A glycine, the one amino acid with no side chain, sits in a helix of the target, a ferritin-like domain-containing protein from Nocardioidaceae. It belongs to a mostly helical site that mixes hydrophobic, polar and charged residues. The binder is a nanobody, numbered sequentially along its chain rather than by an antibody convention. All structures and binding effects described here are computed, and none has been tested by experiment.

Target sequence: MTPLQALQRTLAGEHAAVYVYGVLGGRVSLSREPELAGLLSTAYVVHRGRRDQLTAMVRAKGGDPVAAEVSYELPNAATTQAQLRSAALVTERRCSATYADMAGSTSRADRRWAVDALTDTAVRELGFGGRPDAYPGVAEL

Starting nanobody: QVQLVESGGGLVQAEGSLRLSCLVSGDISSLQNVGWYRQAPGKQREFVARILGADKLYYADSVRGRFTISKDNSKKTLYLQMGSLQPEDTAVYYCRLEFFGDYWGQGTQVTVSS

Predicted structure:
């Protein structure tokens, strides 16, 4: 996988994450689940930021950033607050696998970006009730 | 509905200090993903400082060591303590909250004279 292909695949993953978190945010109960709402809101901000960064990185390599799809399949039905938390965890694990692949396919600043994203995602998985992996992202491969 | 109102701007001499406040009203449980941006005349709005999630602090390089962002969840208020102010810090300062949407205040003018 070329560095540009890795960036584009990672950007495609961010488009999916932004969509999913947008849906989860519309369903979370602020009154009953204020902690989960905060975690989902923060994740939404982070993934939008990563999308924008990857867009710029693709353009810097002379590529045309891949567009988002109109919609994406959710990891589950996302109808209960427990399902919202589980969907967020699955989303982070999918992103973690993508960041690990990007780190393996890139170098220098791009690899540093991927490693930082891996580290941040591992912490976020803990917030959604995940277990820390010994090697972030690798266990999902 | 979420509303943000800045206050505390004004005229100050170089090397002076100012504290900005941003009162957040509406249906939120706590201040998360809140920050300060500024826009000088003829320039694009730029990042100043933010709190990501509950407690991760980030600063623009131009203000690191001079400005301190903080918040008080019980008062629903975001603060920016600005020290060692210089004429290039002159701008309209905006507070921002990101919660599945993008909320901005109306801005408060800060003018630093030499």
């Amino acid at each position: 996988m070329t560095p540009l292909q890795a960036l584009q695949r990672t950007l495609a993953g961010e488009h999916a994450a932004v969509y999913v978190y947008g849906v989860l945010g519309g369903r979370v109960s602020l009154s009953r689940e204020p902690e989960l709402a905060g975690l989902l809101s923060t994740a939404y901000v982070v993934h939008r930021g990563r999308r924008d960064q990857l867009t710029a990185m693709v353009r810097a390599k002379g590529g045309d950033p891949v567009a988002a799809e109109v919609s994406y399949e959710l990891p589950n039905a996302a109808t209960t607050q427990a399902q919202l938390r589980s969907a967020a965890l699955v989303t982070e694990r999918r992103c973690s696998a993508t960041y690990a692949d990007m780190a393996g396919s890139t170098s220098r600043a791009d690899r540093r970006w991927a490693v930082d994203a891996l580290t941040d995602t591992a912490v976020r998985e803990l917030g959604f009730g995940g277990r820390p992996d010994a090697y972030p992202g690798v266990a999902e491969l | 509905q979420v509303q943000l109102v800045e206050s505390g701007g004004g005229l100050v001499q170089a090397e002076g200090s100012l504290r900005l406040s941003c009162l957040v009203s509406g249906d939120i449980s706590s201040l998360q993903n809140v920050g300060w941006y500024r826009q000088a005349p003829g320039k694009q709005r730029e990042f100043v400082a933010r709190i990501l999630g509950a407690d991760k602090l980030y600063y623009a390089d131009s203000v690191r060591g001079r400005f301190t962002i903080s918040k008080d969840n019980s008062k629903k208020t975001l603060y920016l303590q600005m020290g060692s102010l210089q004429p290039e810090d002159t701008a309209v300062y905006y507070c921002r909250l990101e919660f599945f949407g993008d909320y901005w205040g109306q801005g408060t003018q800060v003018t630093v004279s030499s």

In the starting model, the nanobody's CDR1 meets target P34, G38, S41, T42 and V45. CDR2 reaches target V46 and D120, while CDR3 covers the surface around target G25, L30 and S41. Each design is compared with the parent sequence, meaning the best one found up to that point.

With G53→S in CDR2, the binder is expected to bind far less tightly. Binder G53 only grazes target T42, and the serine variant cannot be placed reliably on the target. The loop may need a backbone shape that glycine allows, or may lack room for a side chain.

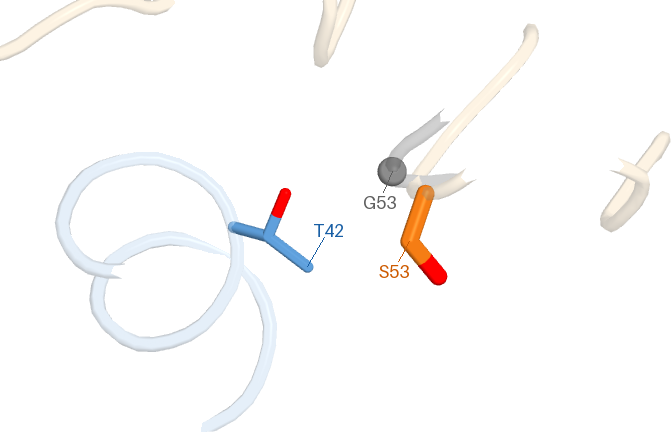
G53→S beside target T42, with the old side chain gray, the new one orange and target residues blue, as in all the close-ups. The close-ups each come from a single predicted structure, whose polar contacts are dashed; some don't hold up in repeat predictions, and the text doesn't count them.

Given E98→R/F100→V in CDR3, the variant is expected to fall far short of the parent sequence in binding. Binder E98 rests on target V45 and makes a backbone hydrogen bond to S41, while binder F100 lies against target G25, L40, S41 and Y44. The variant has no convincing bound arrangement. Either the reversed charge or the lost ring could be responsible.

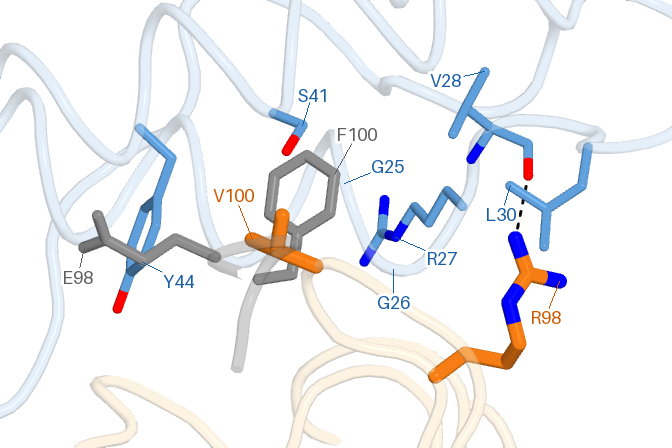
E98→R/F100→V with target G25, L30, S41 and Y44.

After F99→P in CDR3, the predicted affinity is much lower. Binder F99 covers target L30, A37 and S41, whereas the proline variant finds no clear fit. Proline removes a broad hydrophobic surface and restricts the backbone, and both effects may matter.

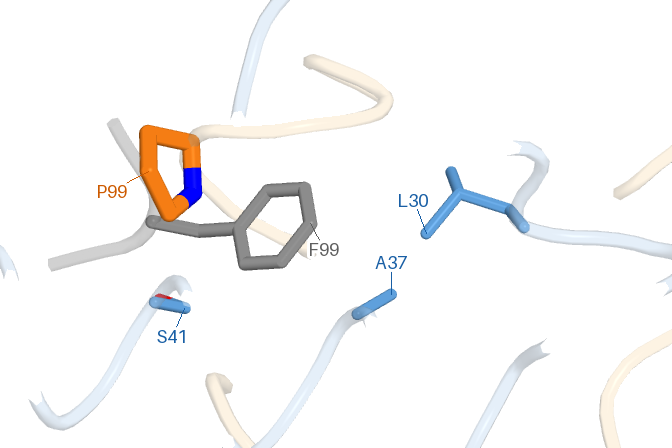
F99→P with target L30, A37 and S41.

With F99→L/F100→D, binding is expected to be far weaker. Both rings leave their target patches, and no dependable complex emerges. Leucine remains hydrophobic, whereas aspartate would be costly to bury beside target L40, but this design cannot separate their effects.

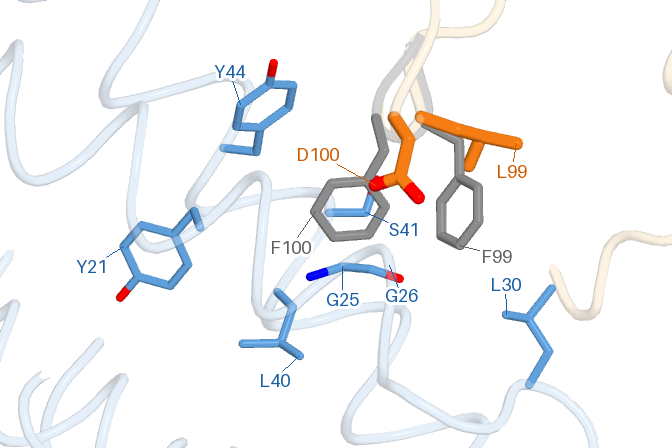
F99→L/F100→D laid onto the parent's pose, near target G25, L30, L40 and Y44.

Given L52→K in CDR2, the variant is predicted to bind less well than the parent sequence. Binder L52 touches target V46, a natural hydrophobic pairing. With lysine the binding position becomes uncertain, perhaps because a long, charged side chain suits that surface poorly.

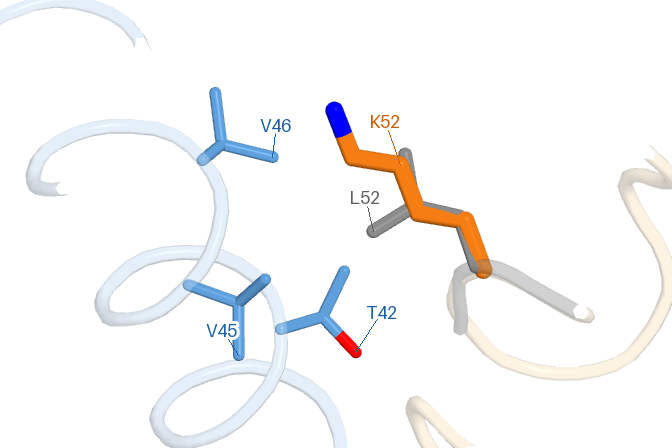
L52→K laid onto the parent's pose, near target T42, V45 and V46.

After K56→G in CDR2, the predicted affinity drops. Binder K56 forms a salt bridge with target D120, which glycine cannot replace, and the variant has no well-defined placement. The lost charge pair is a plausible cause, although glycine may also loosen the loop.

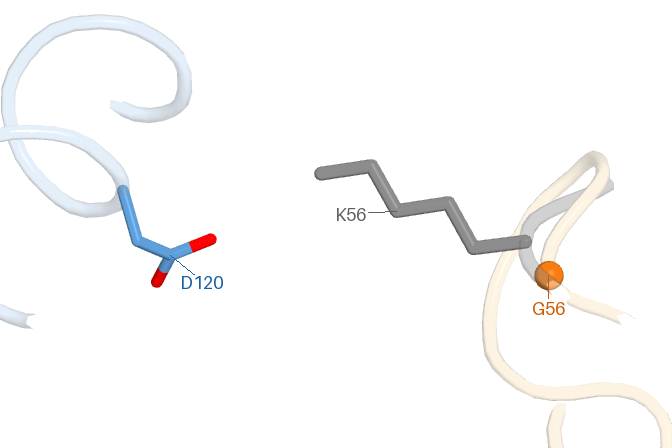
K56→G opposite target D120.

With Q32→I in CDR1, the binder is expected to bind more tightly. Binder Q32 lies over target G38 and hydrogen-bonds to T42. Isoleucine gives up that bond but stays against G38, and binder L52 gains contact with target V45. Because glycine leaves the helix surface exposed, close nonpolar packing may be worth more here than a hydrogen bond that competes with water. I32 joins the parent sequence.

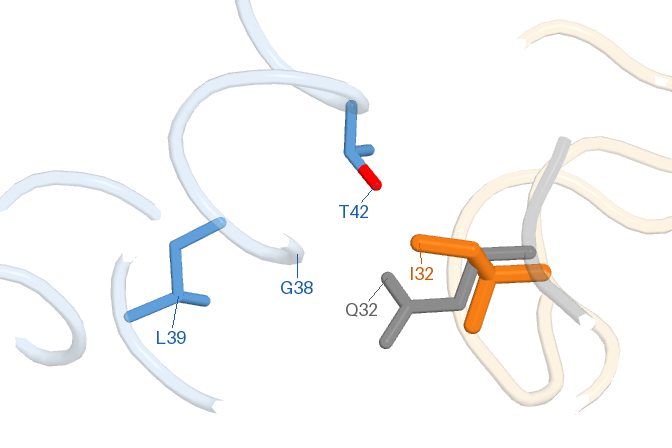
Q32→I with target G38, L39 and T42.

Given S30→I in CDR1, the variant is expected to surpass the parent sequence in binding. Neither serine nor isoleucine touches the target consistently, so the contacts do not explain the gain. An effect on the loop's shape is possible. I30 is carried forward.

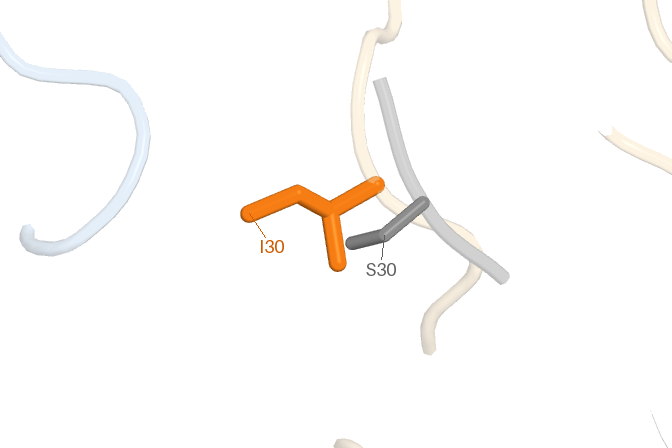
S30→I, with no target residue near enough to draw.

After L52→P, the computed affinity is much lower. In the current parent sequence, binder L52 spans target T42, V45 and V46, but the proline variant does not settle on the site. Proline is nonpolar, yet it probably lacks leucine's reach and may distort CDR2.

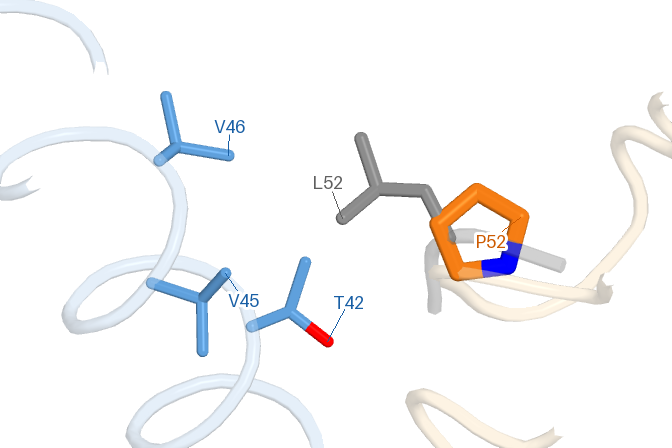
L52→P with target T42, V45 and V46.

With F100→T, the binder is expected to bind much more weakly. No reliable arrangement replaces the ring's contacts with target G25, L40, S41 and Y44. A short, branched side chain seems unable to fill the space that G25 leaves open.

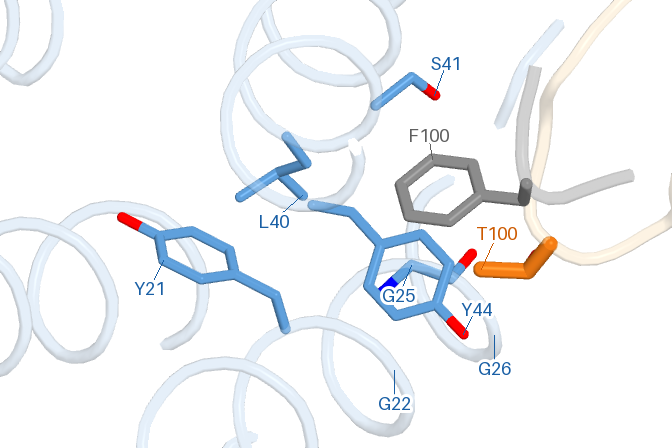
F100→T with target Y21, G25, L40, S41 and Y44.

Given F100→S, the variant is expected to trail the parent sequence in binding by a wide margin. The same ring contacts are at stake, and again the complex is poorly defined. Serine is smaller still, and its hydroxyl offers little to a patch that appears to call for nonpolar bulk.

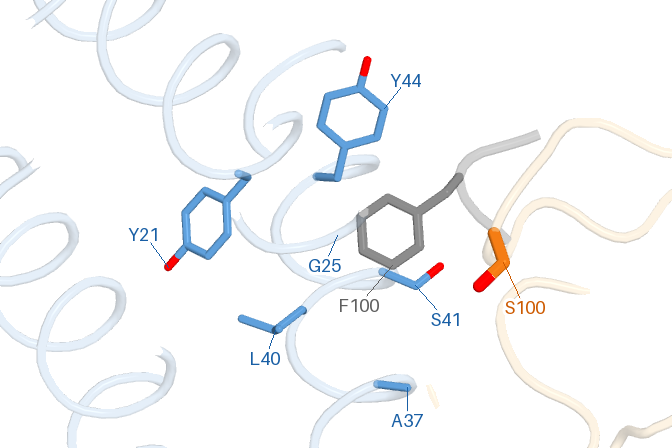
F100→S laid onto the parent's pose, near target G25, L40, S41 and Y44.

After A54→V/E98→D, the predicted affinity is higher. Binder position 54, in CDR2, makes no lasting target contact before or after. Binder D98 keeps the backbone hydrogen bond to target S41 and the packing on V45, and adds a salt bridge with R48. Binder R96 also comes near target R48, a potentially repulsive pairing. The shorter acid may position its charge better, but the gain cannot be assigned to either swap alone. Both enter the parent sequence.

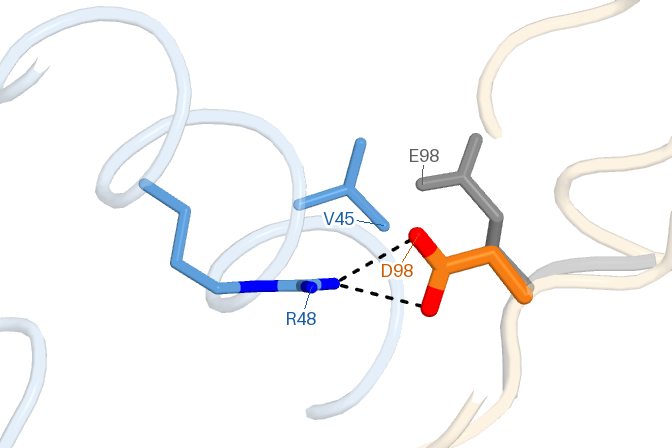
E98→D with target V45 and R48.

With S29→G in CDR1, the binder is expected to bind about as tightly. Although binder S29 touches target P34 in the starting model, it has no persistent contact by this stage, and neither does glycine. The side chain appears to matter little, and the parent sequence keeps S29.

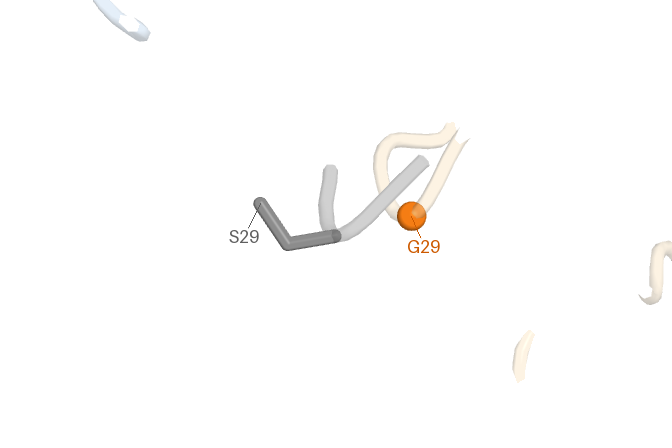
S29→G, with no target residue near enough to draw.

Given F100→L, predicted binding falls far below that of the parent sequence. Leucine retains the hydrophobic character of the ring that lies on target G25, L40, S41 and Y44, yet the variant has no trustworthy placement. This suggests that the patch needs phenylalanine's flat shape and size as well.

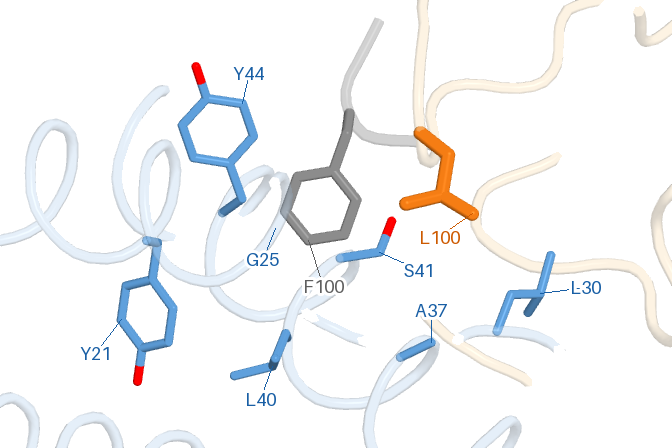
F100→L laid onto the parent's pose, near target G25, L40, S41 and Y44.

After F100→Y, the modelled affinity is much lower. Tyrosine still meets target G25, L40 and S41 and adds a hydrogen bond to the S41 backbone, but it loses Y44. Binder R96 is also no longer near target R48. The extra hydroxyl may shift the ring out of a snug fit, at a cost the new bond does not repay.

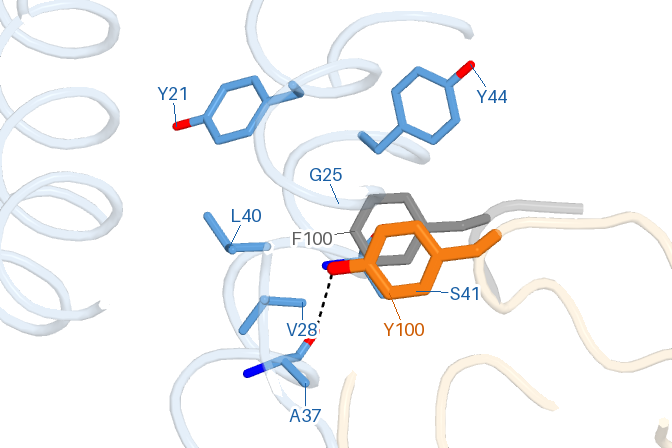
F100→Y with target G25, L40, S41 and Y44.

With D98→N, binding is expected to weaken sharply. Asparagine is almost the same size as aspartate but cannot form the salt bridge with target R48, and the variant finds no clear binding position. The negative charge therefore appears important, possibly also as a buffer between binder R96 and target R48.

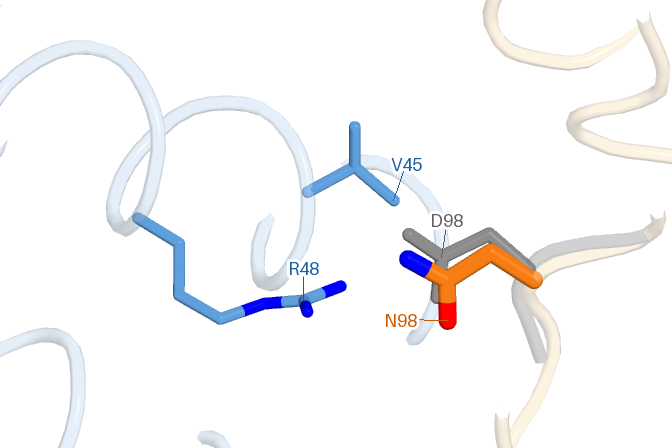
D98→N laid onto the parent's pose, near target V45 and R48.

Given L52→F, the variant is expected to fall well short of the parent sequence in binding. Phenylalanine reaches target T42, V45 and V46, just as leucine does. However, binder N33 loses its packing against T42 and V45, and binder R96 is no longer close to target R48. The larger ring may keep its own contacts at its neighbors' expense.

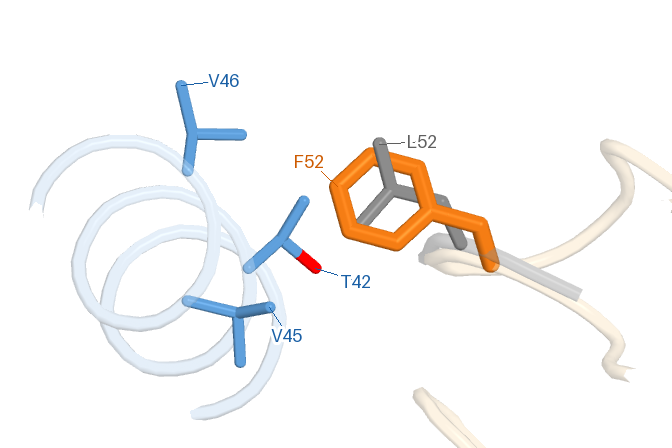
L52→F with target T42, V45 and V46.

The best design overall carries S30→I/Q32→I/A54→V/E98→D. It is predicted to bind far better than the starting nanobody, although confidence in its modelled interface is only moderate.

Final nanobody: QVQLVESGGGLVQAEGSLRLSCLVSGDISILINVGWYRQAPGKQREFVARILGVDKLYYADSVRGRFTISKDNSKKTLYLQMGSLQPEDTAVYYCRLDFFGDYWGQGTQVTVSS

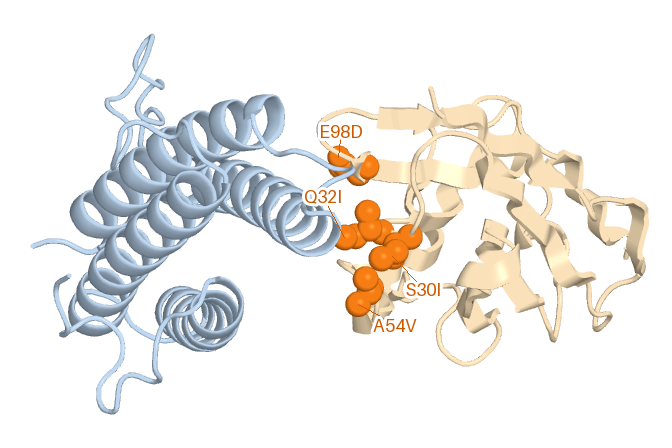
The final complex, with the target pale blue, the binder pale orange and the side chains that differ from the start as orange spheres.

For this target, the predictions favor closely fitted hydrophobic side chains supported by complementary charges. Binder position 100 wants phenylalanine against target G25, L40, S41 and Y44, since even leucine and tyrosine fare badly. Binder F99 is best kept over target L30 and A37, although proline is its only replacement tested alone. Leucine at binder position 52 suits target T42, V45 and V46, and isoleucine at 32 suits target G38. Binder N33 hydrogen-bonds to target S41 and T42, but is never varied.

The models also favor an acid at binder position 98, facing target R48, and lysine at 56, facing target D120. I30 helps without a steady contact, while V54 has no demonstrated benefit of its own. The predictions argue against removing either of those charges, replacing G53 with serine, putting proline at 52 or 99, and giving position 52 a lysine or a bulky ring.